# Reading nanobody edits against ribosomal protein uL23

The surface this nanobody covers on uL23, a large ribosomal subunit protein from a Myxococcales bacterium, takes in a helix end, neighbouring strand and loop residues, and a glutamate-rich C-terminal tail.

Target sequence: MSALLRLIEKPIVSEKAELLRDSTDTYTFAVALDANKRQIAAAVKDAFDVEVIDVRTNIVRGKTRRMGGNIGRRKNWKKAYVRVAEGQVIEALEPVEEIPEFEEEN

Starting nanobody: QVQLQESGGGSVQAGGSLKLSCAASGRTFNNTVLGWFRQAPGQDREFVATIRLFGSTNYADSVKGRFTISRDNAKNTGYLQMNSLKPEDTAVYYCAAARLRSSRNEERRTYWGQGTQVTVSS

This is the structural model for those sequences.
Amino acid sequence: MSALLRLIEKPIVSEKAELLRDSTDTYTFAVALDANKRQIAAAVKDAFDVEVIDVRTNIVRGKTRRMGGNIGRRKNWKKAYVRVAEGQVIEALEPVEEIPEFEEEN
Amino acid sequence: QVQLQESGGGSVQAGGSLKLSCAASGRTFNNTVLGWFRQAPGQDREFVATIRLFGSTNYADSVKGRFTISRDNAKNTGYLQMNSLKPEDTAVYYCAAARLRSSRNEERRTYWGQGTQVTVSS
Repeated sequence: MSALLRLIEKPIVSEKAELLRDSTDTYTFAVALDANKRQIAAAVKDAFDVEVIDVRTNIVRGKTRRMGGNIGRRKNWKKAYVRVAEGQVIEALEPVEEIPEFEEEN
Repeated sequence: QVQLQESGGGSVQAGGSLKLSCAASGRTFNNTVLGWFRQAPGQDREFVATIRLFGSTNYADSVKGRFTISRDNAKNTGYLQMNSLKPEDTAVYYCAAARLRSSRNEERRTYWGQGTQVTVSS
């Protein structure tokens, strides 16, 4: 179970990703190129304790970039769109104000 | 439920370094904001650092540049690397985990460790 977490590389926090989250309960991630939809669903379910309804993926081609006077091509990467059940959230990708403050013990 | 256990505390001379560990048990450590707090005798508990699941960090001004928070999600463990220690860093250090919700109807909950003593002598 914990090995599947490596498949989720980072969240995508663009304006388009936020619209998808708000409108269709769909969260966007960069994932390992070798990850398939079933593995991604399992990783998200395990990491965030949510029910995954649907996973879509596509491969995004790396763009040519100038880096310190050199020209190179960035690696291809895989984007995943993960839809969760209604009423559920992945709070790690919600706005900062919705993330809980630390509470003192009584 | 998440249970937290700190380790790595001890005594060190000013200018020295220590690395604290916070081992978590429980199924849902991954969906947490991990933090370190400290409390010196006679003072309120003070924020030190936090780290989110994907690595975003925040530090108290008094420790910036000297302390580094990190986490290893595969090992369910958080760390606080403390360099250039000063006598005013002497305190009991607490690990904390704020569990993030998976549903809007869930109650939020913070879990605290028992603390580990750090003593910095001049």

Numbering runs sequentially along each chain, without an antibody scheme. All structures and binding outcomes here are computed, and none has been measured in the lab. Each variant adds a pair of edits to the best design so far and is compared with it.

## L100Y/R101Y

L100Y/R101Y is evaluated against the starting design, and the predicted effect on binding is strongly unfavorable. In the original CDR3, Leu100 rests against target Glu91 and Ala92, while Arg101 forms a salt bridge and a backbone hydrogen bond with Glu91. The tyrosines add bulk and remove that positive charge, but the variant cannot be placed reliably, so their contacts are unknown.

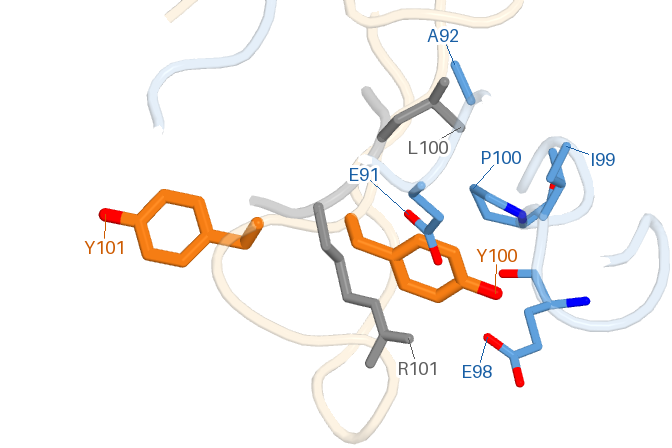
L100Y/R101Y laid onto the earlier design's pose near target Glu91 and Ala92, with old side chains gray, new ones orange and target residues blue. The close-ups each come from a single predicted structure, whose polar contacts are dashed; some don't hold up in repeat predictions, and the text doesn't count them.

## A98P/S103Q

The A98P/S103Q variant is predicted to bind less tightly. Binder Ala98 sits against target Phe102, and Ser103 grazes the target's Gly87–Val89 loop. Proline restricts the backbone and removes an amide hydrogen, which could distort the base of CDR3, though no dependable pose is available to check.

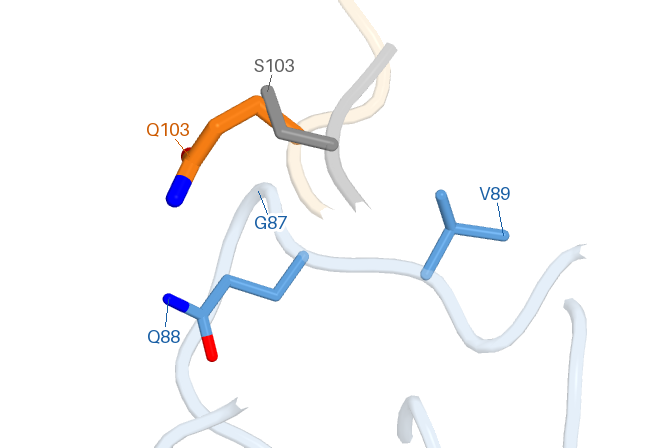
S103Q beside target Gly87, Gln88 and Val89.

## R52I/R101H

From the modelling, R52I/R101H likely diminishes binding. Arg52 in CDR2 only brushes target Val96, so it has little contact to lose. At binder position 101, histidine is shorter than arginine and mostly neutral, a poor substitute opposite target Glu91. That is the likelier cost, although the pose is uncertain.

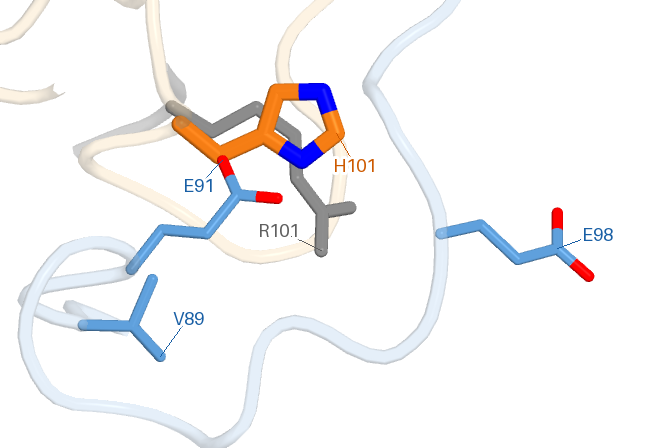
R101H with target Val89, Glu91 and Glu98.

## R52L/R101W

For R52L/R101W, the computed verdict is strongly unfavorable. Both binder arginines become hydrophobic, and no trustworthy pose emerges. Tryptophan offers plenty of surface but cannot form a salt bridge with target Glu91, which again suggests that charge matters here.

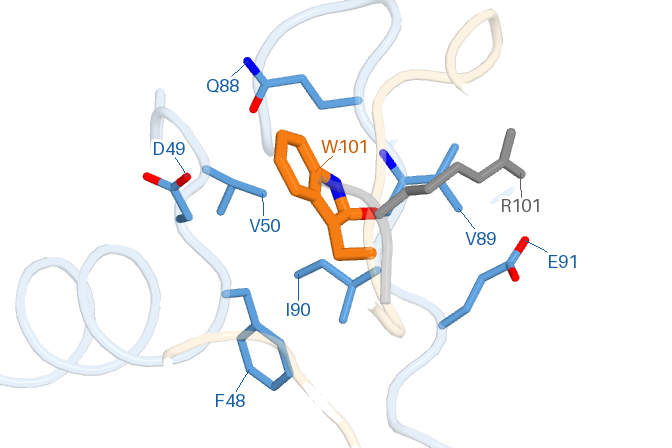
R101W with target Phe48–Val50 and Gln88–Glu91.

## T28L/R52N

The T28L/R52N variant is expected to bind more tightly. Neither new side chain holds a steady target contact, so the result has no direct explanation. Nearby, CDR1 rearranges its contacts: Arg27 and Asn30 gain hydrogen bonds to target Asp46, and Asn30 trades target Ala47 for Met1. Binder Phe54 loses target Ile8. Both edits are carried forward.

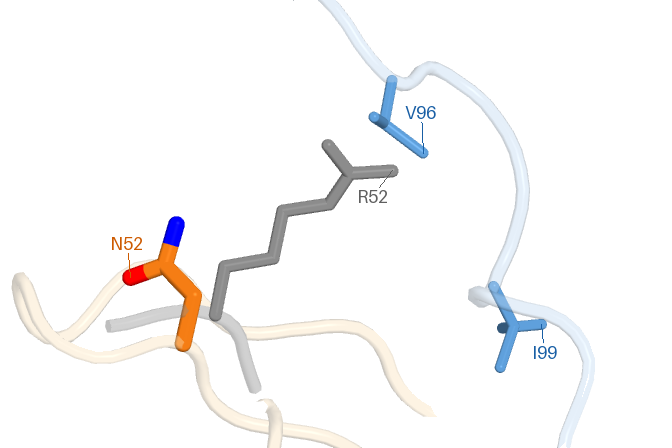
R52N near target Val96 and Ile99.

## S102Y/S103G

S102Y/S103G likely weakens binding a great deal, according to the model. Binder Ser102 hydrogen-bonds to the backbone of target Asp49 and pairs backbone to backbone with Val89, while Ser103 now bonds to the backbone of Gly87. Tyrosine may crowd this close fit and glycine may loosen the loop, but the variant's placement is unresolved.

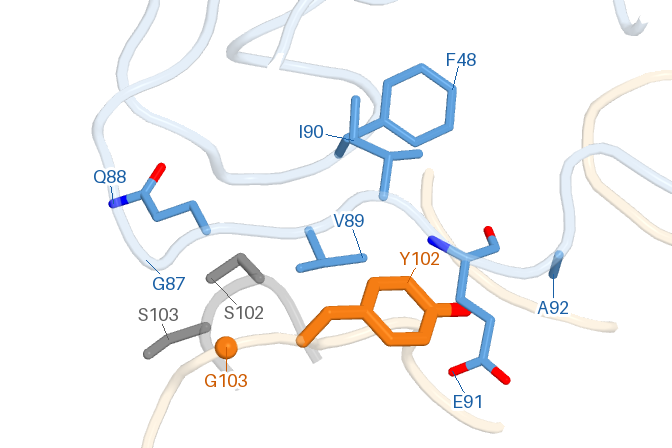
S102Y/S103G with target Phe48 and Gly87–Ala92.

## A96F/A98P

The prediction for A96F/A98P is strongly unfavorable. Both binder alanines touch target Phe102. A ring at position 96 could occupy the space that the target's ring needs, and proline brings its backbone restriction again. Without a reliable pose, both explanations stay tentative.

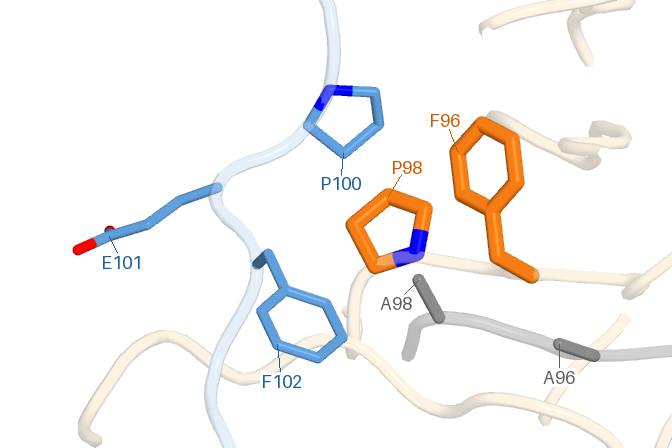
A96F/A98P near target Pro100, Glu101 and Phe102.

## F54Y/S103G

The F54Y/S103G variant is modelled as binding far less tightly, with no convincing pose. Binder Phe54 nestles among target Lys10, Pro11, Phe48 and Leu93, a largely nonpolar site where an added hydroxyl could be costly to bury. Glycine also removes the side chain of binder Ser103 beside target Gly87, so either edit could be responsible.

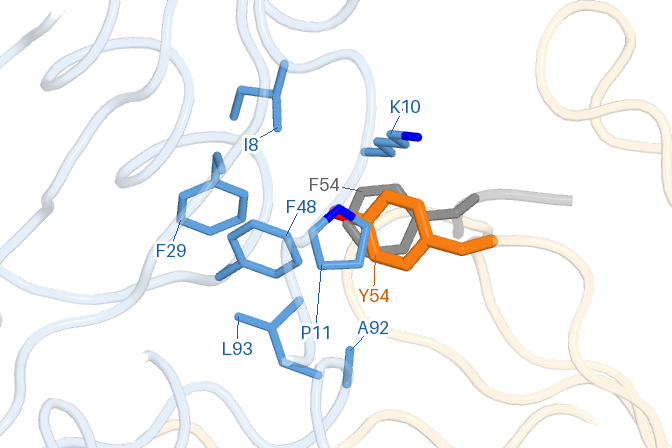
F54Y among target Ile8, Lys10, Pro11, Phe29, Phe48, Ala92 and Leu93.

## F29Y/S102R

Going by the model, F29Y/S102R likely reduces binding sharply. Binder Arg102 keeps the backbone pairing with target Val89 and gains a salt bridge to Asp49, but loses serine's hydrogen bond to the Asp49 backbone. Binder Tyr29 gives up a faint touch on target Met1, and the CDR1 hydrogen bonds to Asp46 disappear. A new salt bridge does not guarantee a net gain.

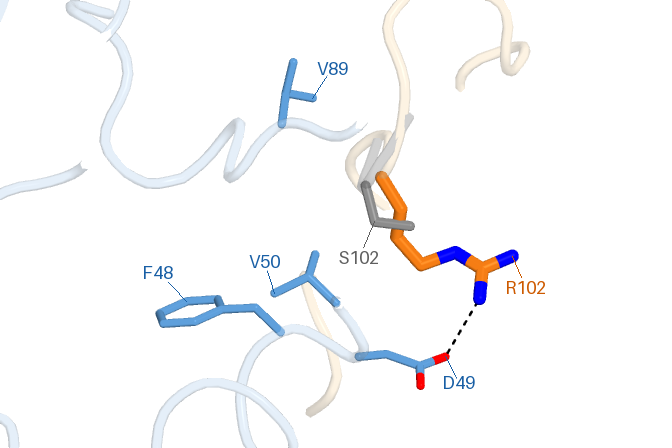
S102R with target Phe48, Asp49, Val50 and Val89.

## L53D/S102T

L53D/S102T comes out strongly unfavorable for predicted binding. Binder Leu53 lies against target Met1, Leu5 and Phe48, whereas aspartate, a charge facing a greasy patch, hardly reaches Phe48. Binder Thr102 adds contact with target Val50 yet loses the hydrogen bond to the Asp49 backbone, so even this conservative edit does not reproduce serine's fit.

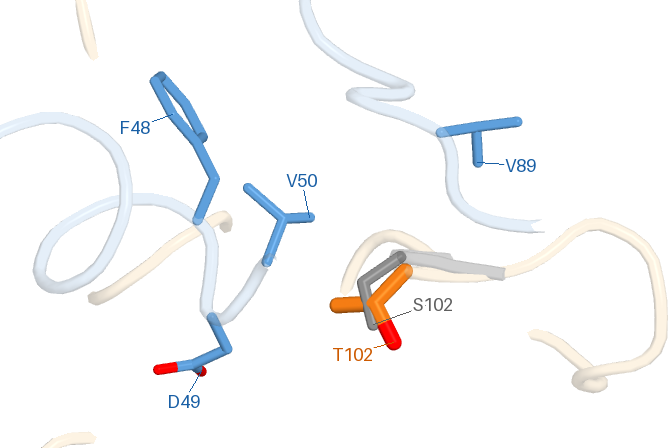
S102T beside target Phe48, Asp49, Val50 and Val89.

## N31S/R104S

The N31S/R104S variant is predicted to bind much less tightly. Binder Asn31 and Arg104 make backbone hydrogen bonds with target Ala47 and Gly87, and lean on Phe48 and Val89, respectively. Serine could keep the backbone bonds but offers less surface, a possible explanation that the uncertain pose cannot confirm.

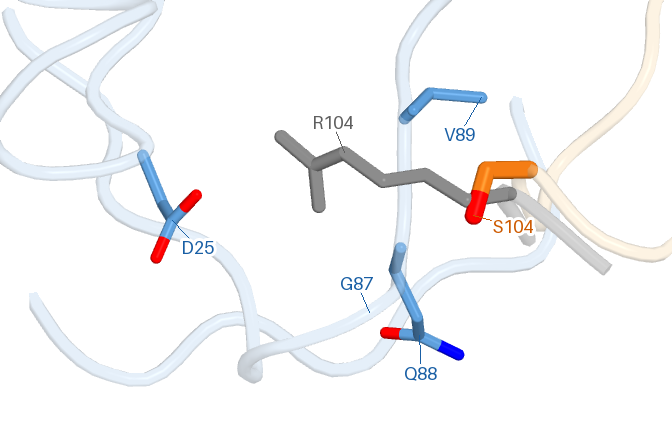
R104S with target Asp25, Gly87, Gln88 and Val89.

## L34I/R99E

The model suggests that L34I/R99E diminishes binding. Binder position 34 stays at the fringe of target Phe102 with either side chain. Binder Arg99 has a salt bridge to target Asp49, while glutamate makes no lasting contact, plausibly because like charges repel. Binder Arg27 also loses its bridge to Asp49.

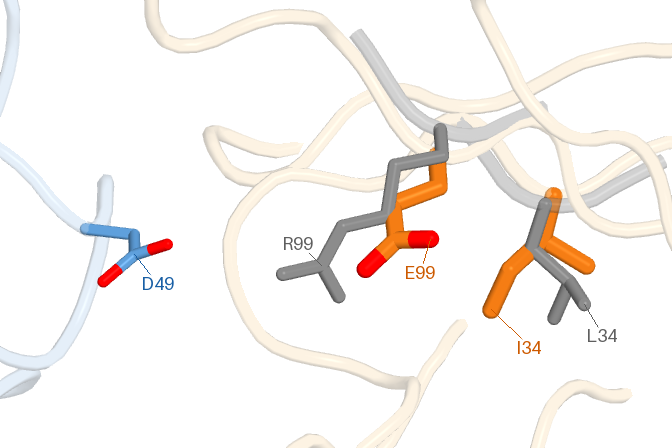
L34I/R99E shown with target Asp49.

## R101S/R104K

For R101S/R104K, the predicted effect is unfavorable. Binder Lys104 preserves the contacts with target Gly87 and Val89. Binder Ser101 keeps the backbone hydrogen bond to target Glu91 but loses the salt bridge and side-chain packing, making it the more likely cause.

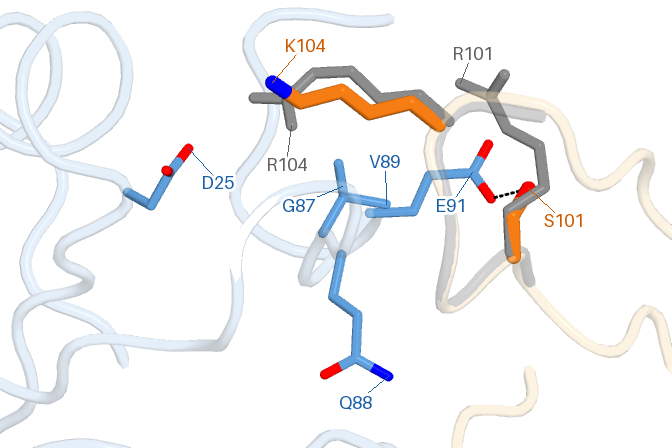
R101S/R104K with target Asp25, Gly87–Val89 and Glu91.

## A98K/E107K

The A98K/E107K variant is computed to bind more tightly. Binder Lys98 touches target Phe102 as alanine did, and position 107 makes no steady contact before or after. Binder Ser102 gains a hydrogen bond to the target Phe48 backbone, while Ser103 loses its bond to Gly87. Extra positive charge may suit the acidic tail, although no new salt bridge appears. Both edits are kept.

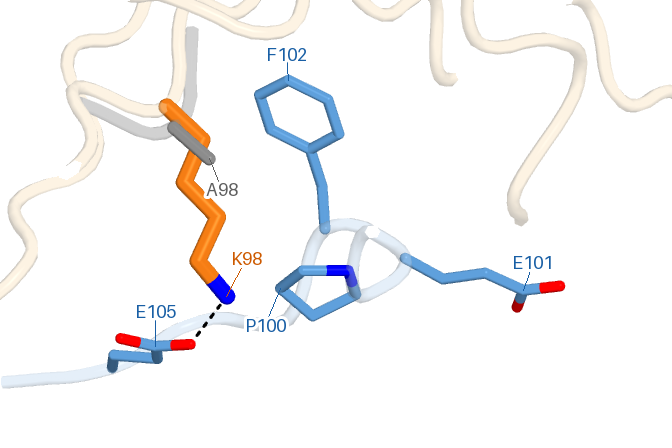
A98K near target Pro100, Glu101, Phe102 and Glu105.

## V33L/N58F

By the model's estimate, V33L/N58F likely enhances binding. Binder Leu33 keeps valine's contact with target Phe102 and also reaches Pro100. Where binder Asn58 has no steady partner, phenylalanine lies along target Val96, Glu97, Glu98 and Ile99. Binder Asn52 and Ser56 pick up target Val96 and Pro95 as well. Broader nonpolar coverage of the tail probably explains the gain, and both edits are carried forward.

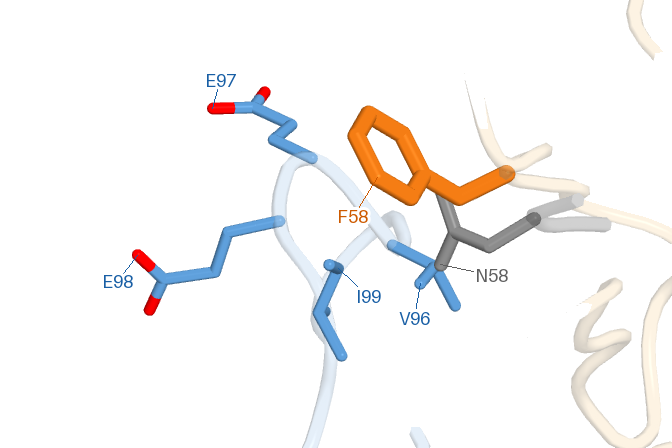
N58F alongside target Val96, Glu97, Glu98 and Ile99.

## F58R/R99H

The computed effect of F58R/R99H on binding is strongly unfavorable. Binder Arg58 forms a salt bridge with target Glu101 but gives up the ring's contacts along Val96–Ile99. Binder His99 only skims target Asp49, with no salt bridge. The new charge pair seems unable to cover these combined losses.

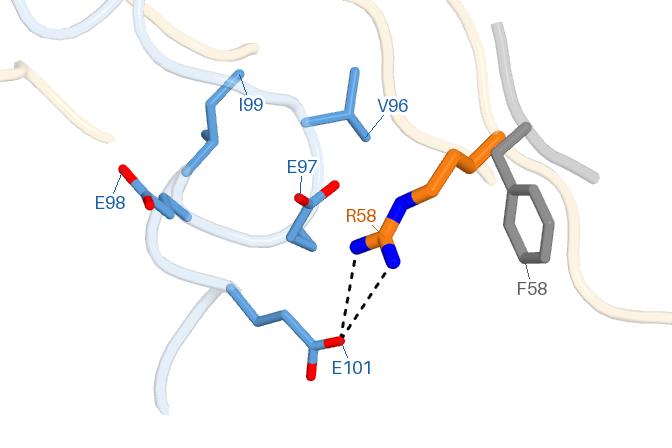
F58R with target Val96–Ile99 and Glu101.

## L34M/R101Y

The L34M/R101Y variant is expected to bind far less tightly. Binder Met34, like leucine, scarcely meets target Phe102. Binder Tyr101 retains packing and the backbone hydrogen bond with target Glu91 but lacks the salt bridge, and several CDR1 and CDR2 contacts also drop out. Packing alone appears insufficient at this position.

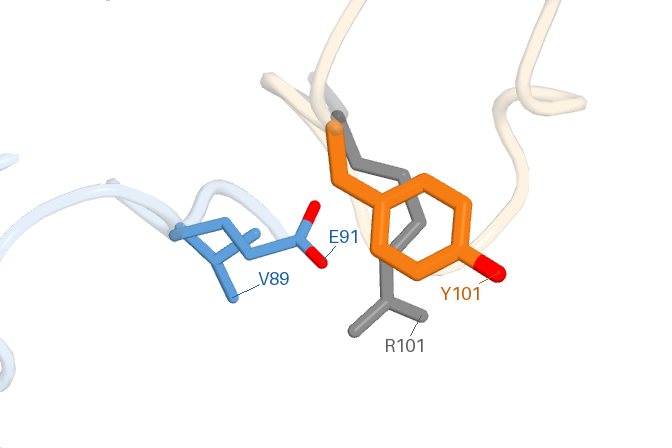
R101Y beside target Val89 and Glu91.

## The resulting design

The best design overall carries T28L/V33L/R52N/N58F/A98K/E107K. It is predicted to bind far better than the start, with moderate confidence in the modelled interface.

Final nanobody: QVQLQESGGGSVQAGGSLKLSCAASGRLFNNTLLGWFRQAPGQDREFVATINLFGSTFYADSVKGRFTISRDNAKNTGYLQMNSLKPEDTAVYYCAAKRLRSSRNEKRRTYWGQGTQVTVSS

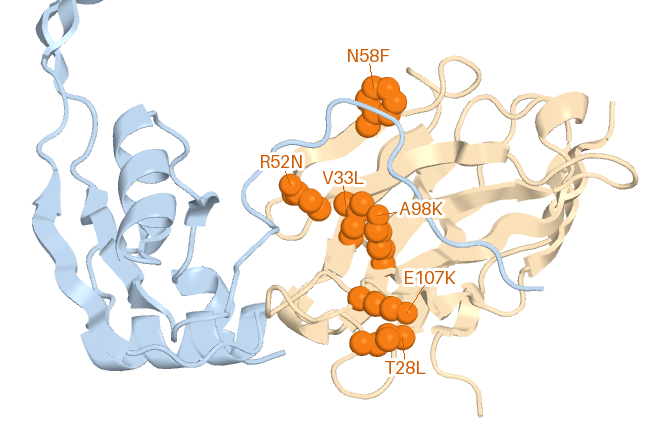
The whole final complex, with the target pale blue, the binder pale orange and side chains that differ from the start as orange spheres.

## What this target wants from a binder

The predictions favor arginine at binder positions 99 and 101, opposite target Asp49 and Glu91. Every variant replacing either fares worse, though edits always come in pairs, so individual contributions are inferred. The adjoining CDR3 stretch seems to need a close fit, with a small serine at 102 bonding to the target backbone and a long side chain at 104 against target Val89.

Around target Phe48, the models favor keeping binder Asn31 and the nonpolar Leu53 and Phe54. Along the tail, they favor leucine at 33 and phenylalanine at 58, with a small Ala96 leaving room for target Phe102. The lysines at 98 and 107 are favored as a pair, perhaps for their charge.

The predictions argue against proline at binder position 98, bulk at 96 or 102, and acids at 53 or 99. They also discourage giving up broad packing or backbone hydrogen bonds for a new salt bridge, even on a surface this acidic.